# Tuning a Nanobody Against a Sigma-70 Region 2 Protein, Swap by Swap

The target was the RNA polymerase sigma-70 region 2 domain-containing protein from Paraflavitalea, and the binder was a nanobody.

Target sequence: MSTKLSGMDHADFEDELTLLEGLKNKNIKAFAALYKEYSEDLLLFAYTLTGDPALCHEVVDGLFIELWEKGDFTQITPPIHHFLYSELRIKCKK

Starting nanobody, numbered straight along the chain: QVQLVESGGGLVQVGGSLRLSCVVSGSVFGVNIMGWYRQAPGKRREMVADILYSGKAYYAGSVKGRFTISRDNAKKTSYLQMNNVKPEDTGVYYCRLFSDDYYWGQGTQVTVSS

Modelled complex:
């Protein structure tokens, strides 16, 4: 019963399980979809914790760079936002 | 002190609807995530739905399309609209807030009867 959405760079990654599989395979489009889905809300969360616009951008971008370079997505279980927000909170508190 | 108080639980017939509310009292720091979790007898507590401060929502696959989470930031309240309920939806429903820390309510019982 789902209507297929088309025409977007990350259209194939709107389902969380599909997104996780793409991330596990180091698919750059899956990573771009992850960033697009969460980056703005993560920035707002980081700004609330840090009070510093420059720092929140640094922390959020750093999180995504670290995930791309060193992330082991085979260890991440759904839901992805639990993982992202928990990691971000830790980085903002340090 | 932060306190989360759930309301709206009770008995509902299969296929029916129920609306849960969670009010947060006390000082909560900044932007937060509100959510609903549930626990059936003998099972682990599981996520049902989370809603970001922006209103963006995420659902467990078992409730997607049947439940809707919403929030009113001015009232520090989240709502869980449960439609087309099934026997497997029976359990204790807990409100959760994630901000500087994790905060839990005491839970409200939902029982789905045929």
């Amino acid at each position: 019963m789902s209507t297929k959405l088309s025409g977007m760079d990350h259209a194939d990654f709107e389902d969380e399980l599909t997104l996780l599989e793409g991330l596990k395979n180091k698919n750059i489009k899956a990573f771009a979809a992850l960033y697009k889905e969460y980056s703005e809300d993560l920035l707002l969360f980081a700004y609330t914790l840090t009070g510093d616009p420059a720092l929140c951008h640094e922390v959020v971008d750093g999180l995504f760079i670290e995930l791309w370079e060193k992330g082991d997505f085979t260890q991440i279980t759904p839901p992805i936002h639990h993982f992202l927000y928990s990691e971000l909170r830790i980085k903002c508190k340090k | 002190q932060v306190q989360l108080v759930e309301s709206g639980g009770g008995l509902v017939q299969v296929g029916g609807s129920l609306r849960l509310s969670c009010v947060v009292s006390g000082s909560v720091f900044g932007v937060n995530i509100m959510g609903w979790y549930r626990q059936a007898p003998g099972k682990r507590r599981e996520m049902v739905a989370d809603i970001l401060y922006s209103g963006k929502a995420y659902y467990a696959g078992s409730v997607k399309g049947r439940f809707t989470i919403s929030r009113d930031n001015a009232k520090k309240t989240s709502y869980l609209q449960m439609n087309n309920v099934k026997p497997e939806d029976t359990g204790v429903y807990y409100c959760r807030l994630f901000s500087d820390d994790y905060y839990w309510g005491q839970g409200t019982q939902v029982t789905v009867s045929s």

Every structure and every outcome described here was computed, not measured, so all statements about binding are predictions.

## Asp50Ile with Asp100Trp

The first design made two swaps in the nanobody: Asp50Ile in its second binding loop (CDR2) and Asp100Trp in its third (CDR3). The Asp50Ile, Asp100Trp variant was predicted to bind the target far worse, so neither swap was kept and the starting design remained the running best.

In the starting design, Asp50 hydrogen-bonded to His81 and His82 of the target and lay against His81. Asp100 used its backbone to hydrogen-bond to the target's Arg89. With both swaps in place, the model found no placement reliable enough to read contacts from. One plausible factor is that isoleucine's side chain cannot form the hydrogen bonds that aspartate made to the two histidines. Because the swaps came together, their separate effects stayed unknown.

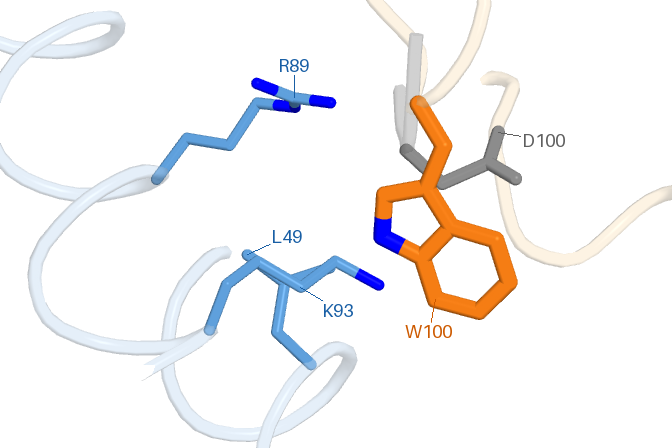
The binder's Asp100Trp swap laid onto the earlier design's pose, with target residues Leu49, Arg89 and Lys93; the old side chain is gray, the new one orange and the target's residues blue. These views use one predicted model apiece and draw its polar contacts as dashes; the text counts only contacts that most of the models share.

## Asp100Gln

This design returned to position 100 in CDR3 with a single swap, Asp100Gln. There was reason to expect that Asp100Gln would make binding to the target stronger, by a clear margin in the prediction. It was carried forward, and the running best now had glutamine at position 100.

Aspartate had touched the target only through its backbone, with the hydrogen bond to Arg89. Glutamine kept that bond and added two contacts through its side chain: a hydrogen bond to the backbone of the target's Thr48, and packing against Leu49. Elsewhere, the binder's Tyr102 gave up its hydrogen bond to Ser86. The likely advantage is that glutamine is longer than aspartate and uncharged, yet still able to hydrogen-bond.

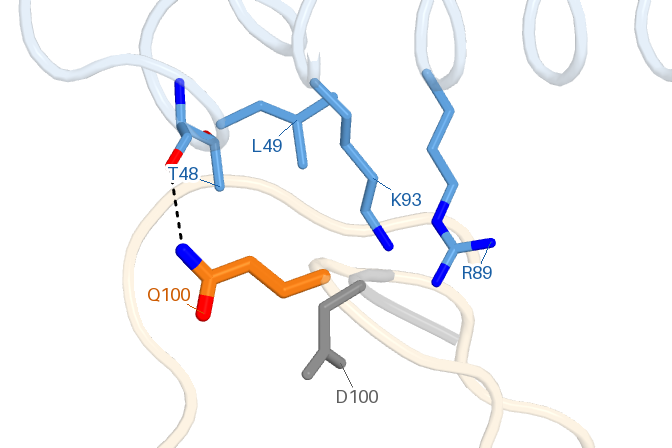
The binder's Asp100Gln swap, with target residues Thr48, Leu49, Arg89 and Lys93.

## Leu52Ser

The next design swapped one CDR2 residue, Leu52Ser. The Leu52Ser form of the binder was predicted to grip the target far less tightly, and the swap was dropped.

Leu52 had rested against Asp41 and Tyr85 of the target. Serine formed a hydrogen bond to Asp41 but lost the contact with Tyr85. Two neighbors in CDR2 also lost contacts: Lys56 its salt bridge with Asp41, and Tyr58 its hydrogen bond to Glu37. Serine is smaller and more polar than leucine, so it probably offered too little greasy surface for Tyr85, and the new hydrogen bond did not make up for that.

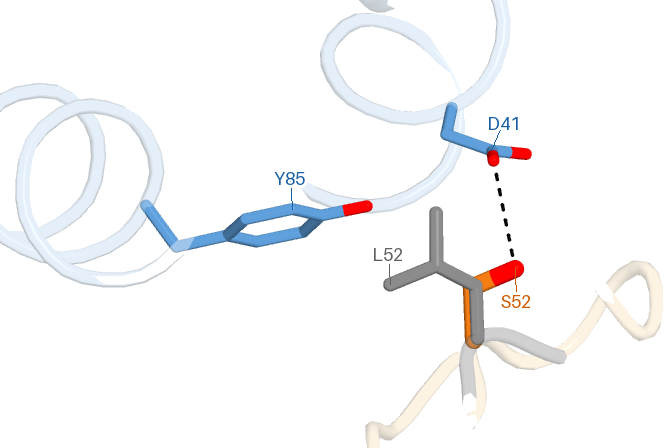
The binder's Leu52Ser swap, with target residues Asp41 and Tyr85.

## Ser99Leu with Gln100Lys

Here two adjacent CDR3 residues changed: Ser99Leu and Gln100Lys. The Ser99Leu, Gln100Lys variant was predicted to bind the target less tightly than the running best, a plain loss rather than a large one. Neither swap was kept.

Ser99 had made only slight contact with Phe45 and Leu49, whereas leucine settled against Thr48. At position 100, lysine stayed close to Leu49 and kept the backbone hydrogen bond to Arg89, but it lost glutamine's side-chain bond to the backbone of Thr48. The binder's Phe29, in the first binding loop (CDR1), also came away from Thr48. The lost hydrogen bond may have contributed, but the pairing left open which swap did the harm.

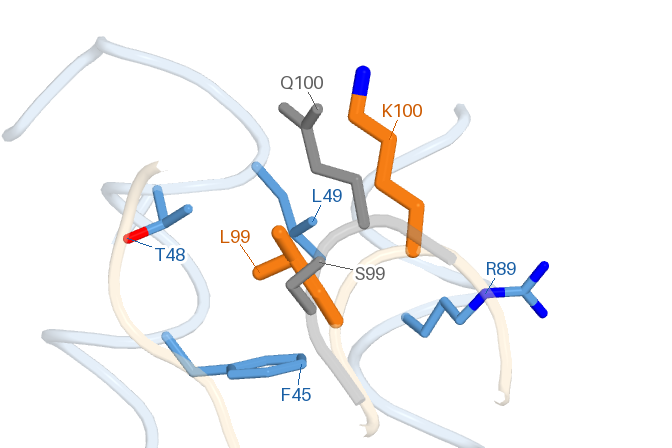
The binder's Gln100Lys and Ser99Leu swaps, with target residues Phe45, Thr48, Leu49 and Arg89.

## Tyr58Arg

This design made one swap in CDR2, Tyr58Arg. Where Tyr58Arg was made, the binder's predicted affinity slipped a long way, and tyrosine stayed in the running best.

Tyr58 had hydrogen-bonded to the target's Glu37 and packed against Tyr38 and His81. With arginine there, the model gave no trustworthy pose, so no replacement contacts could be described. Arginine has neither the aromatic ring nor the hydroxyl group of tyrosine, and losing both is a plausible reason for the drop.

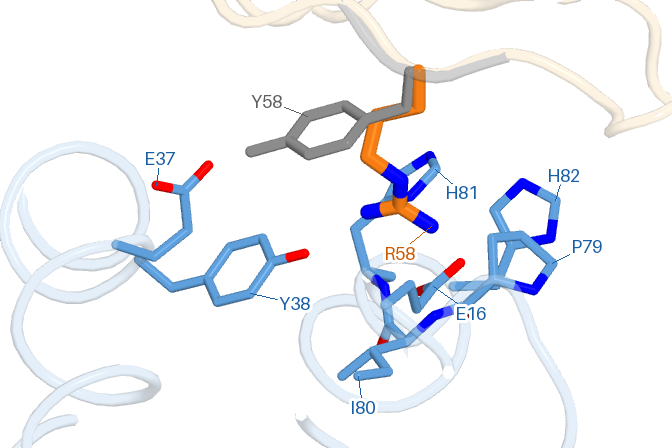
The binder's Tyr58Arg swap laid onto the earlier design's pose, with target residues Glu16, Glu37, Tyr38, Pro79, Ile80, His81 and His82.

## Leu52Ser with Gln100Asp

This design paired Leu52Ser in CDR2 with Gln100Asp in CDR3, the second of which restored the starting residue. The Leu52Ser, Gln100Asp variant was predicted to bind the target far worse, and both swaps were set aside.

Serine again hydrogen-bonded to Asp41 and lost the contact with Tyr85. Aspartate kept only the backbone hydrogen bond to Arg89, without glutamine's side-chain contacts to Thr48 and Leu49. Beyond the swapped positions, Tyr58 lost its hydrogen bond to Glu37, and the binder's Asp101 lost its salt bridge with Arg89. Leu52Ser had already fared badly alone, so this result said little about Gln100Asp.

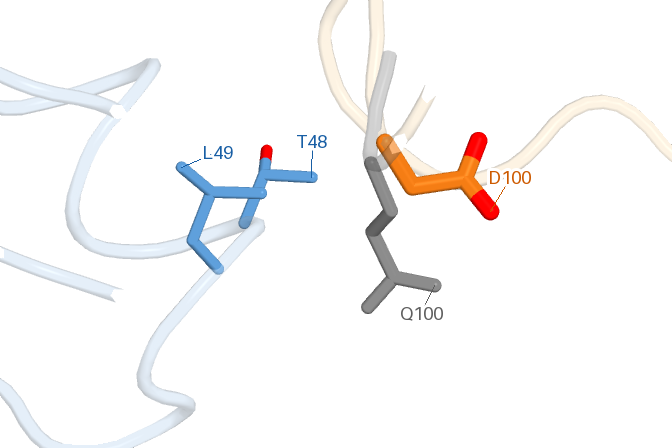
The binder's Gln100Asp swap, with target residues Thr48 and Leu49.

## Gly30Ser with Lys56Asn

Two loops changed together in this design: Gly30Ser in CDR1 and Lys56Asn in CDR2. There was reason to expect that Gly30Ser with Lys56Asn would make binding to the target stronger, again by a clear margin. Both swaps were carried forward, joining Gln100 in the running best.

Gly30 had come only loosely near Thr48, and serine formed a hydrogen bond to it. Asn56 kept the side-chain hydrogen bond to the backbone of Glu37 but gave up lysine's salt bridge with Asp41. The whole pose also shifted. Phe29 reached Tyr47, and Asn32 gained contact with Phe45 and a hydrogen bond to Thr48, while Val31 lost its contacts with Leu44, Phe45 and Thr48. Serine's hydroxyl offered a bond that glycine, with no side chain, could not. Even so, the pose shift and the pairing prevented the gain from being assigned to either swap.

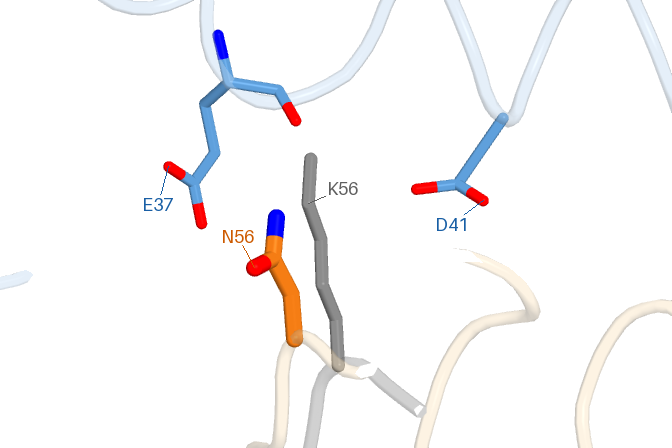
The binder's Lys56Asn swap, with target residues Glu37 and Asp41.

## Phe29Tyr with Asp101Glu

This design combined Phe29Tyr in CDR1 with Asp101Glu in CDR3. The Phe29Tyr, Asp101Glu form of the binder was predicted to grip the target far less tightly, and neither swap was kept.

Phe29 had sat against Tyr47 and Thr48. Tyrosine kept Thr48, lost Tyr47 and picked up Leu49. Glutamate, which carries the same charge as aspartate, preserved the salt bridge with Arg89. The wider CDR1 contacts suffered: Ser30 lost its hydrogen bond to Thr48, and Asn32 lost both its bond to Thr48 and its contact with Phe45. Val31 gained Leu44. The CDR1 losses fit the poor result, but they could not be traced to one swap.

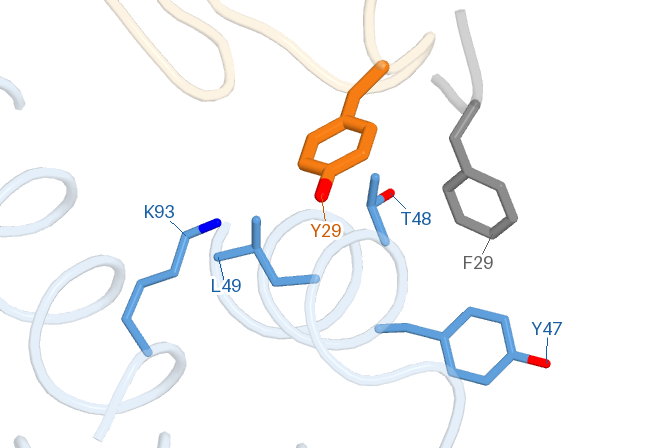
The binder's Phe29Tyr swap, with target residues Tyr47, Thr48, Leu49 and Lys93.

## Ser99Leu with Asp101Tyr

Both swaps in this design fell in CDR3: Ser99Leu and Asp101Tyr. The Ser99Leu, Asp101Tyr variant was predicted to bind the target much less tightly than the running best, which therefore stayed unchanged.

Leu99 made only fleeting contact with Phe45 and Arg89, little more than Ser99 had made with Phe45 and Thr48. Asp101 had held a salt bridge with Arg89, while Tyr101 had no lasting contact with the target. Phe29 also left Tyr47 and Thr48, and Tyr53 lost its backbone hydrogen bond to Asp41. Tyrosine lacks the negative charge needed to pair with arginine, which probably mattered, though Ser99Leu may have contributed.

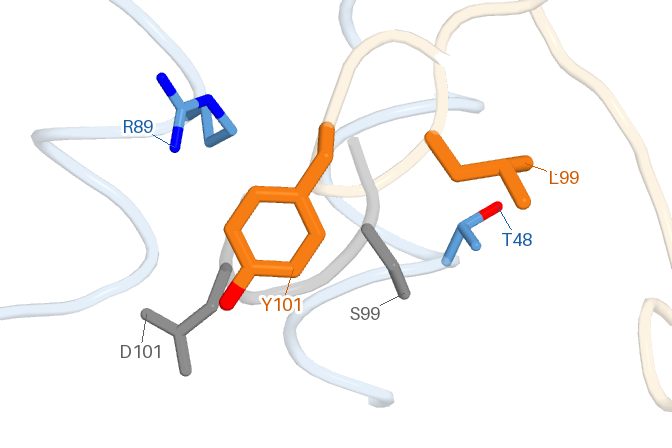
The binder's Ser99Leu and Asp101Tyr swaps, with target residues Thr48 and Arg89.

## Asn32Phe

This design changed one CDR1 residue, Asn32Phe. Where Asn32Phe was made, the binder's predicted affinity slipped by a plain margin, and asparagine was retained.

Asn32 had both packed against Phe45 and hydrogen-bonded to Thr48. Phenylalanine spread over Leu44, Phe45 and Thr48, but its side chain could not hydrogen-bond. Nearby, Phe29 lost Tyr47 and Ser30 lost its bond to Thr48, while Leu52 traded Tyr85 for His81. More greasy contact at position 32 apparently did not compensate for the lost polar bonds.

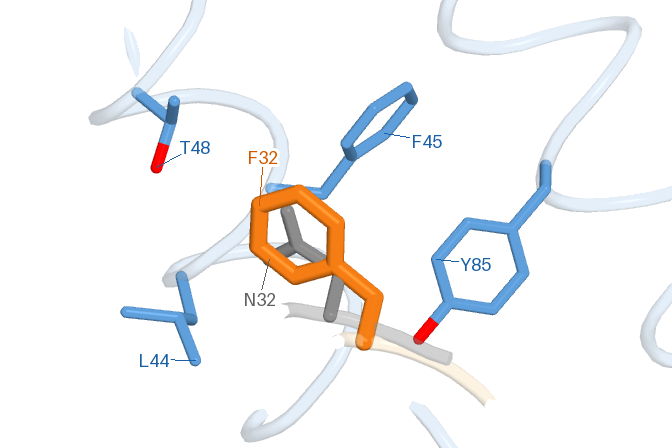
The binder's Asn32Phe swap, with target residues Leu44, Phe45, Thr48 and Tyr85.

## Asn32Ser

The same position was tested with a small polar residue, Asn32Ser. The Asn32Ser variant was predicted to bind the target worse, again by a plain margin, and it was not kept.

Serine held no lasting contact with the target, so both the packing on Phe45 and the hydrogen bond to Thr48 disappeared. Phe29 lost Tyr47, Ser30 lost its bond to Thr48, and Tyr53 lost its backbone bond to Asp41. Serine can hydrogen-bond, but it is shorter than asparagine and probably could not reach.

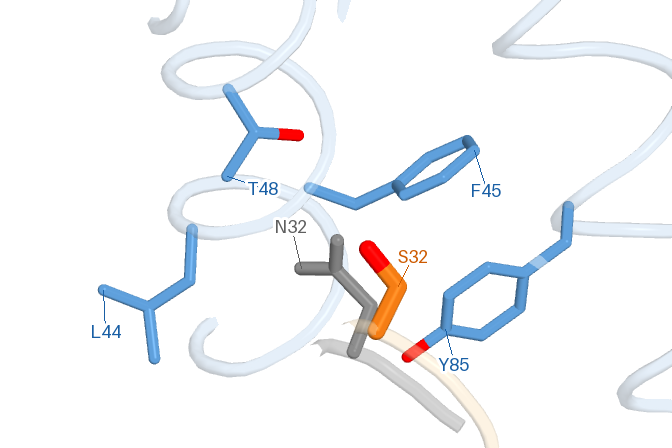
The binder's Asn32Ser swap, with target residues Leu44, Phe45, Thr48 and Tyr85.

## Tyr58Phe with Ser99Gly

This design joined Tyr58Phe in CDR2 to Ser99Gly in CDR3. There was reason to expect that Tyr58Phe with Ser99Gly would make binding to the target much weaker, and both were dropped.

In the running best, Tyr58 hydrogen-bonded to Glu37 and Tyr38 while packing against Tyr38 and His81. Phenylalanine kept the packing but, having no hydroxyl, lost both bonds. Gly99 made only slight contact, with Phe45 and Arg89. In CDR1, Ser30 and Asn32 lost their contacts, although Val31 gained Thr48. The missing hydroxyl is a reasonable suspect, but the glycine could not be ruled out.

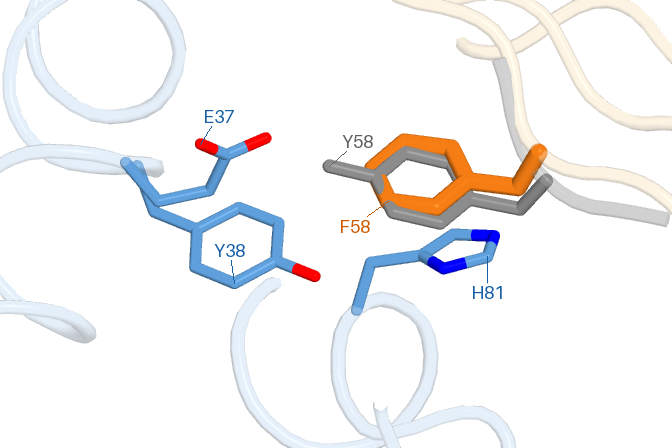
The binder's Tyr58Phe swap, with target residues Glu37, Tyr38 and His81.

## Phe98Trp with Ser99Phe

Two neighboring CDR3 residues became bulkier here: Phe98Trp and Ser99Phe. The Phe98Trp, Ser99Phe form of the binder was predicted to grip the target far less tightly, so the running best kept phenylalanine and serine.

Phe98 had nestled among Phe45, Tyr85 and Arg89. Tryptophan kept the first two but exchanged Arg89 for Ser86, and Phe99 pressed on Thr48. Val31 gained Leu44 and Thr48, whereas Phe29 lost Tyr47 and Thr48, and Ser30 lost its bond to Thr48. The added bulk may have disturbed the fit between CDR3 and CDR1, but the contacts did not show which swap was responsible.

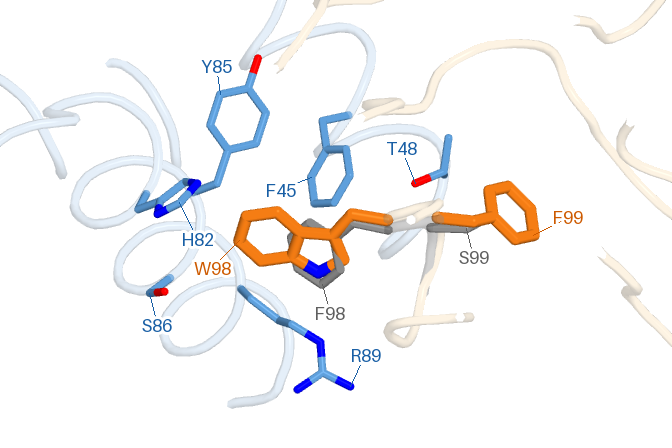
The binder's Phe98Trp and Ser99Phe swaps, with target residues Phe45, Thr48, His82, Tyr85, Ser86 and Arg89.

## Gln100Asp alone

This design put the starting residue back at position 100 with Gln100Asp and changed nothing else. The Gln100Asp variant was predicted to bind the target much less tightly than the running best, and glutamine stayed.

Aspartate kept the backbone hydrogen bond to Arg89 but lost the side-chain bond to the backbone of Thr48 and the packing against Thr48 and Leu49. Phe29, Ser30 and Asn32 each lost a contact too, while Val31 gained Leu44 and Tyr37 gained His82. Aspartate's shorter side chain probably failed to reach what glutamine had reached.

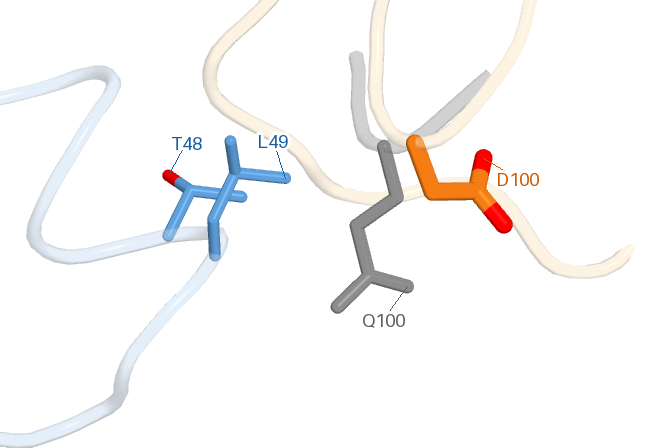
The binder's Gln100Asp swap, with target residues Thr48 and Leu49.

## Leu52Ser with Tyr58Leu

This design made two CDR2 swaps, Leu52Ser and Tyr58Leu. Where they were made together, the binder's predicted affinity slipped heavily, and both were rejected.

Leu52 now touched Tyr38, Asp41 and Tyr85, and Tyr58 still bonded to Glu37 and Tyr38 and packed against Tyr38 and His81. The model gave no dependable pose for the double variant. Serine shrank one greasy contact, and leucine removed a ring and a hydroxyl, so either loss could have contributed.

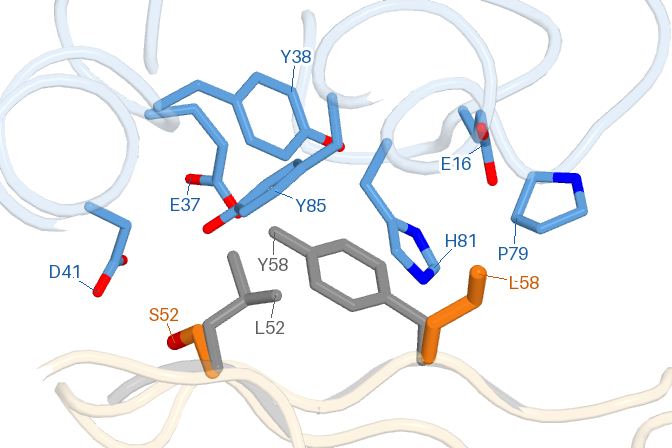
The binder's Tyr58Leu and Leu52Ser swaps laid onto the earlier design's pose, with target residues Glu16, Glu37, Tyr38, Asp41, Pro79, His81 and Tyr85.

## Leu52Ser alone

Leu52Ser was then made by itself in the running best. The Leu52Ser variant was predicted to bind the target far worse, and leucine was kept.

Once more, no dependable pose emerged, so the new contacts could not be read. The result matched the earlier single swap, made before Ser30 and Asn56 were present. The loss of leucine's greasy surface beside Tyr38 and Tyr85 remained the simplest explanation.

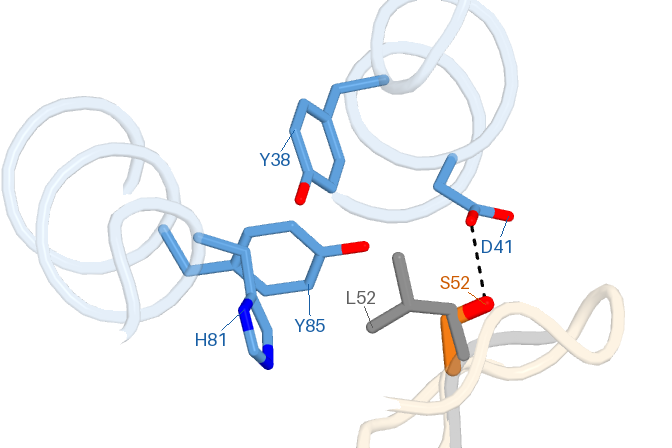
The binder's Leu52Ser swap, with target residues Tyr38, Asp41, His81 and Tyr85.

## The best design

The overall best was the starting nanobody with Gly30Ser, Lys56Asn and Asp100Gln. It was predicted to bind far better than the start, with moderate confidence in its modelled interface.

Final nanobody: QVQLVESGGGLVQVGGSLRLSCVVSGSVFSVNIMGWYRQAPGKRREMVADILYSGNAYYAGSVKGRFTISRDNAKKTSYLQMNNVKPEDTGVYYCRLFSQDYYWGQGTQVTVSS

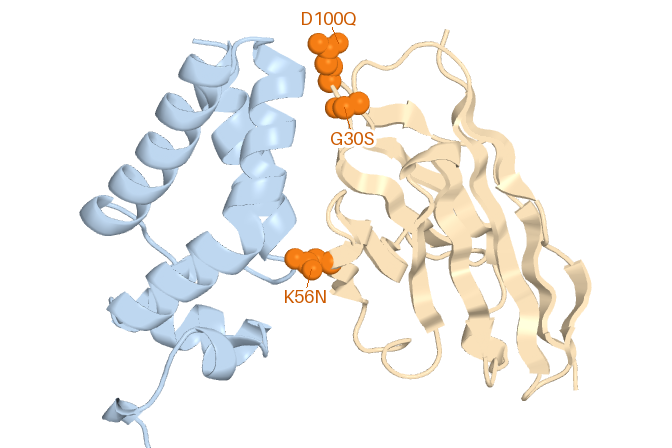
The whole final complex, with the target in pale blue, the binder in pale orange and the side chains that differ from the start as orange spheres.

## What this target wants from a binder

The predictions favored a binder that met the target's helices with greasy and aromatic side chains, supported by well-placed polar ones. Position 52 called for a greasy residue: leucine lay beside Tyr38, Asp41 and Tyr85, and serine failed alone in two backgrounds. Position 58 favored tyrosine, whose ring met Tyr38 and His81 and whose hydrogen bonds reached Glu37 and Tyr38. Arginine failed there alone; phenylalanine and leucine failed only in company.

Position 100 favored a neutral side chain long enough to reach Thr48 and Leu49. Glutamine beat aspartate in both directions, while lysine and tryptophan were tried only in pairs. Position 32 wanted asparagine's mix of reach and polarity near Phe45 and Thr48, since both phenylalanine and serine did worse alone.

Other lessons were softer. Ser30 and Asn56 helped as a pair, with their shares unknown. Asp101 appeared useful for its salt bridge with Arg89, and Asp50 for its bonds to His81 and His82, but their replacements always came with other swaps. The same doubt covered Phe29 and Phe98, and position 99, where leucine, glycine and phenylalanine all appeared in losing pairs.

The predictions therefore advised against shrinking Leu52, replacing Tyr58 with arginine, or returning position 100 to aspartate. They also cautioned that added contact was no guarantee of a gain: Asn32Phe touched more of the target and still fared worse.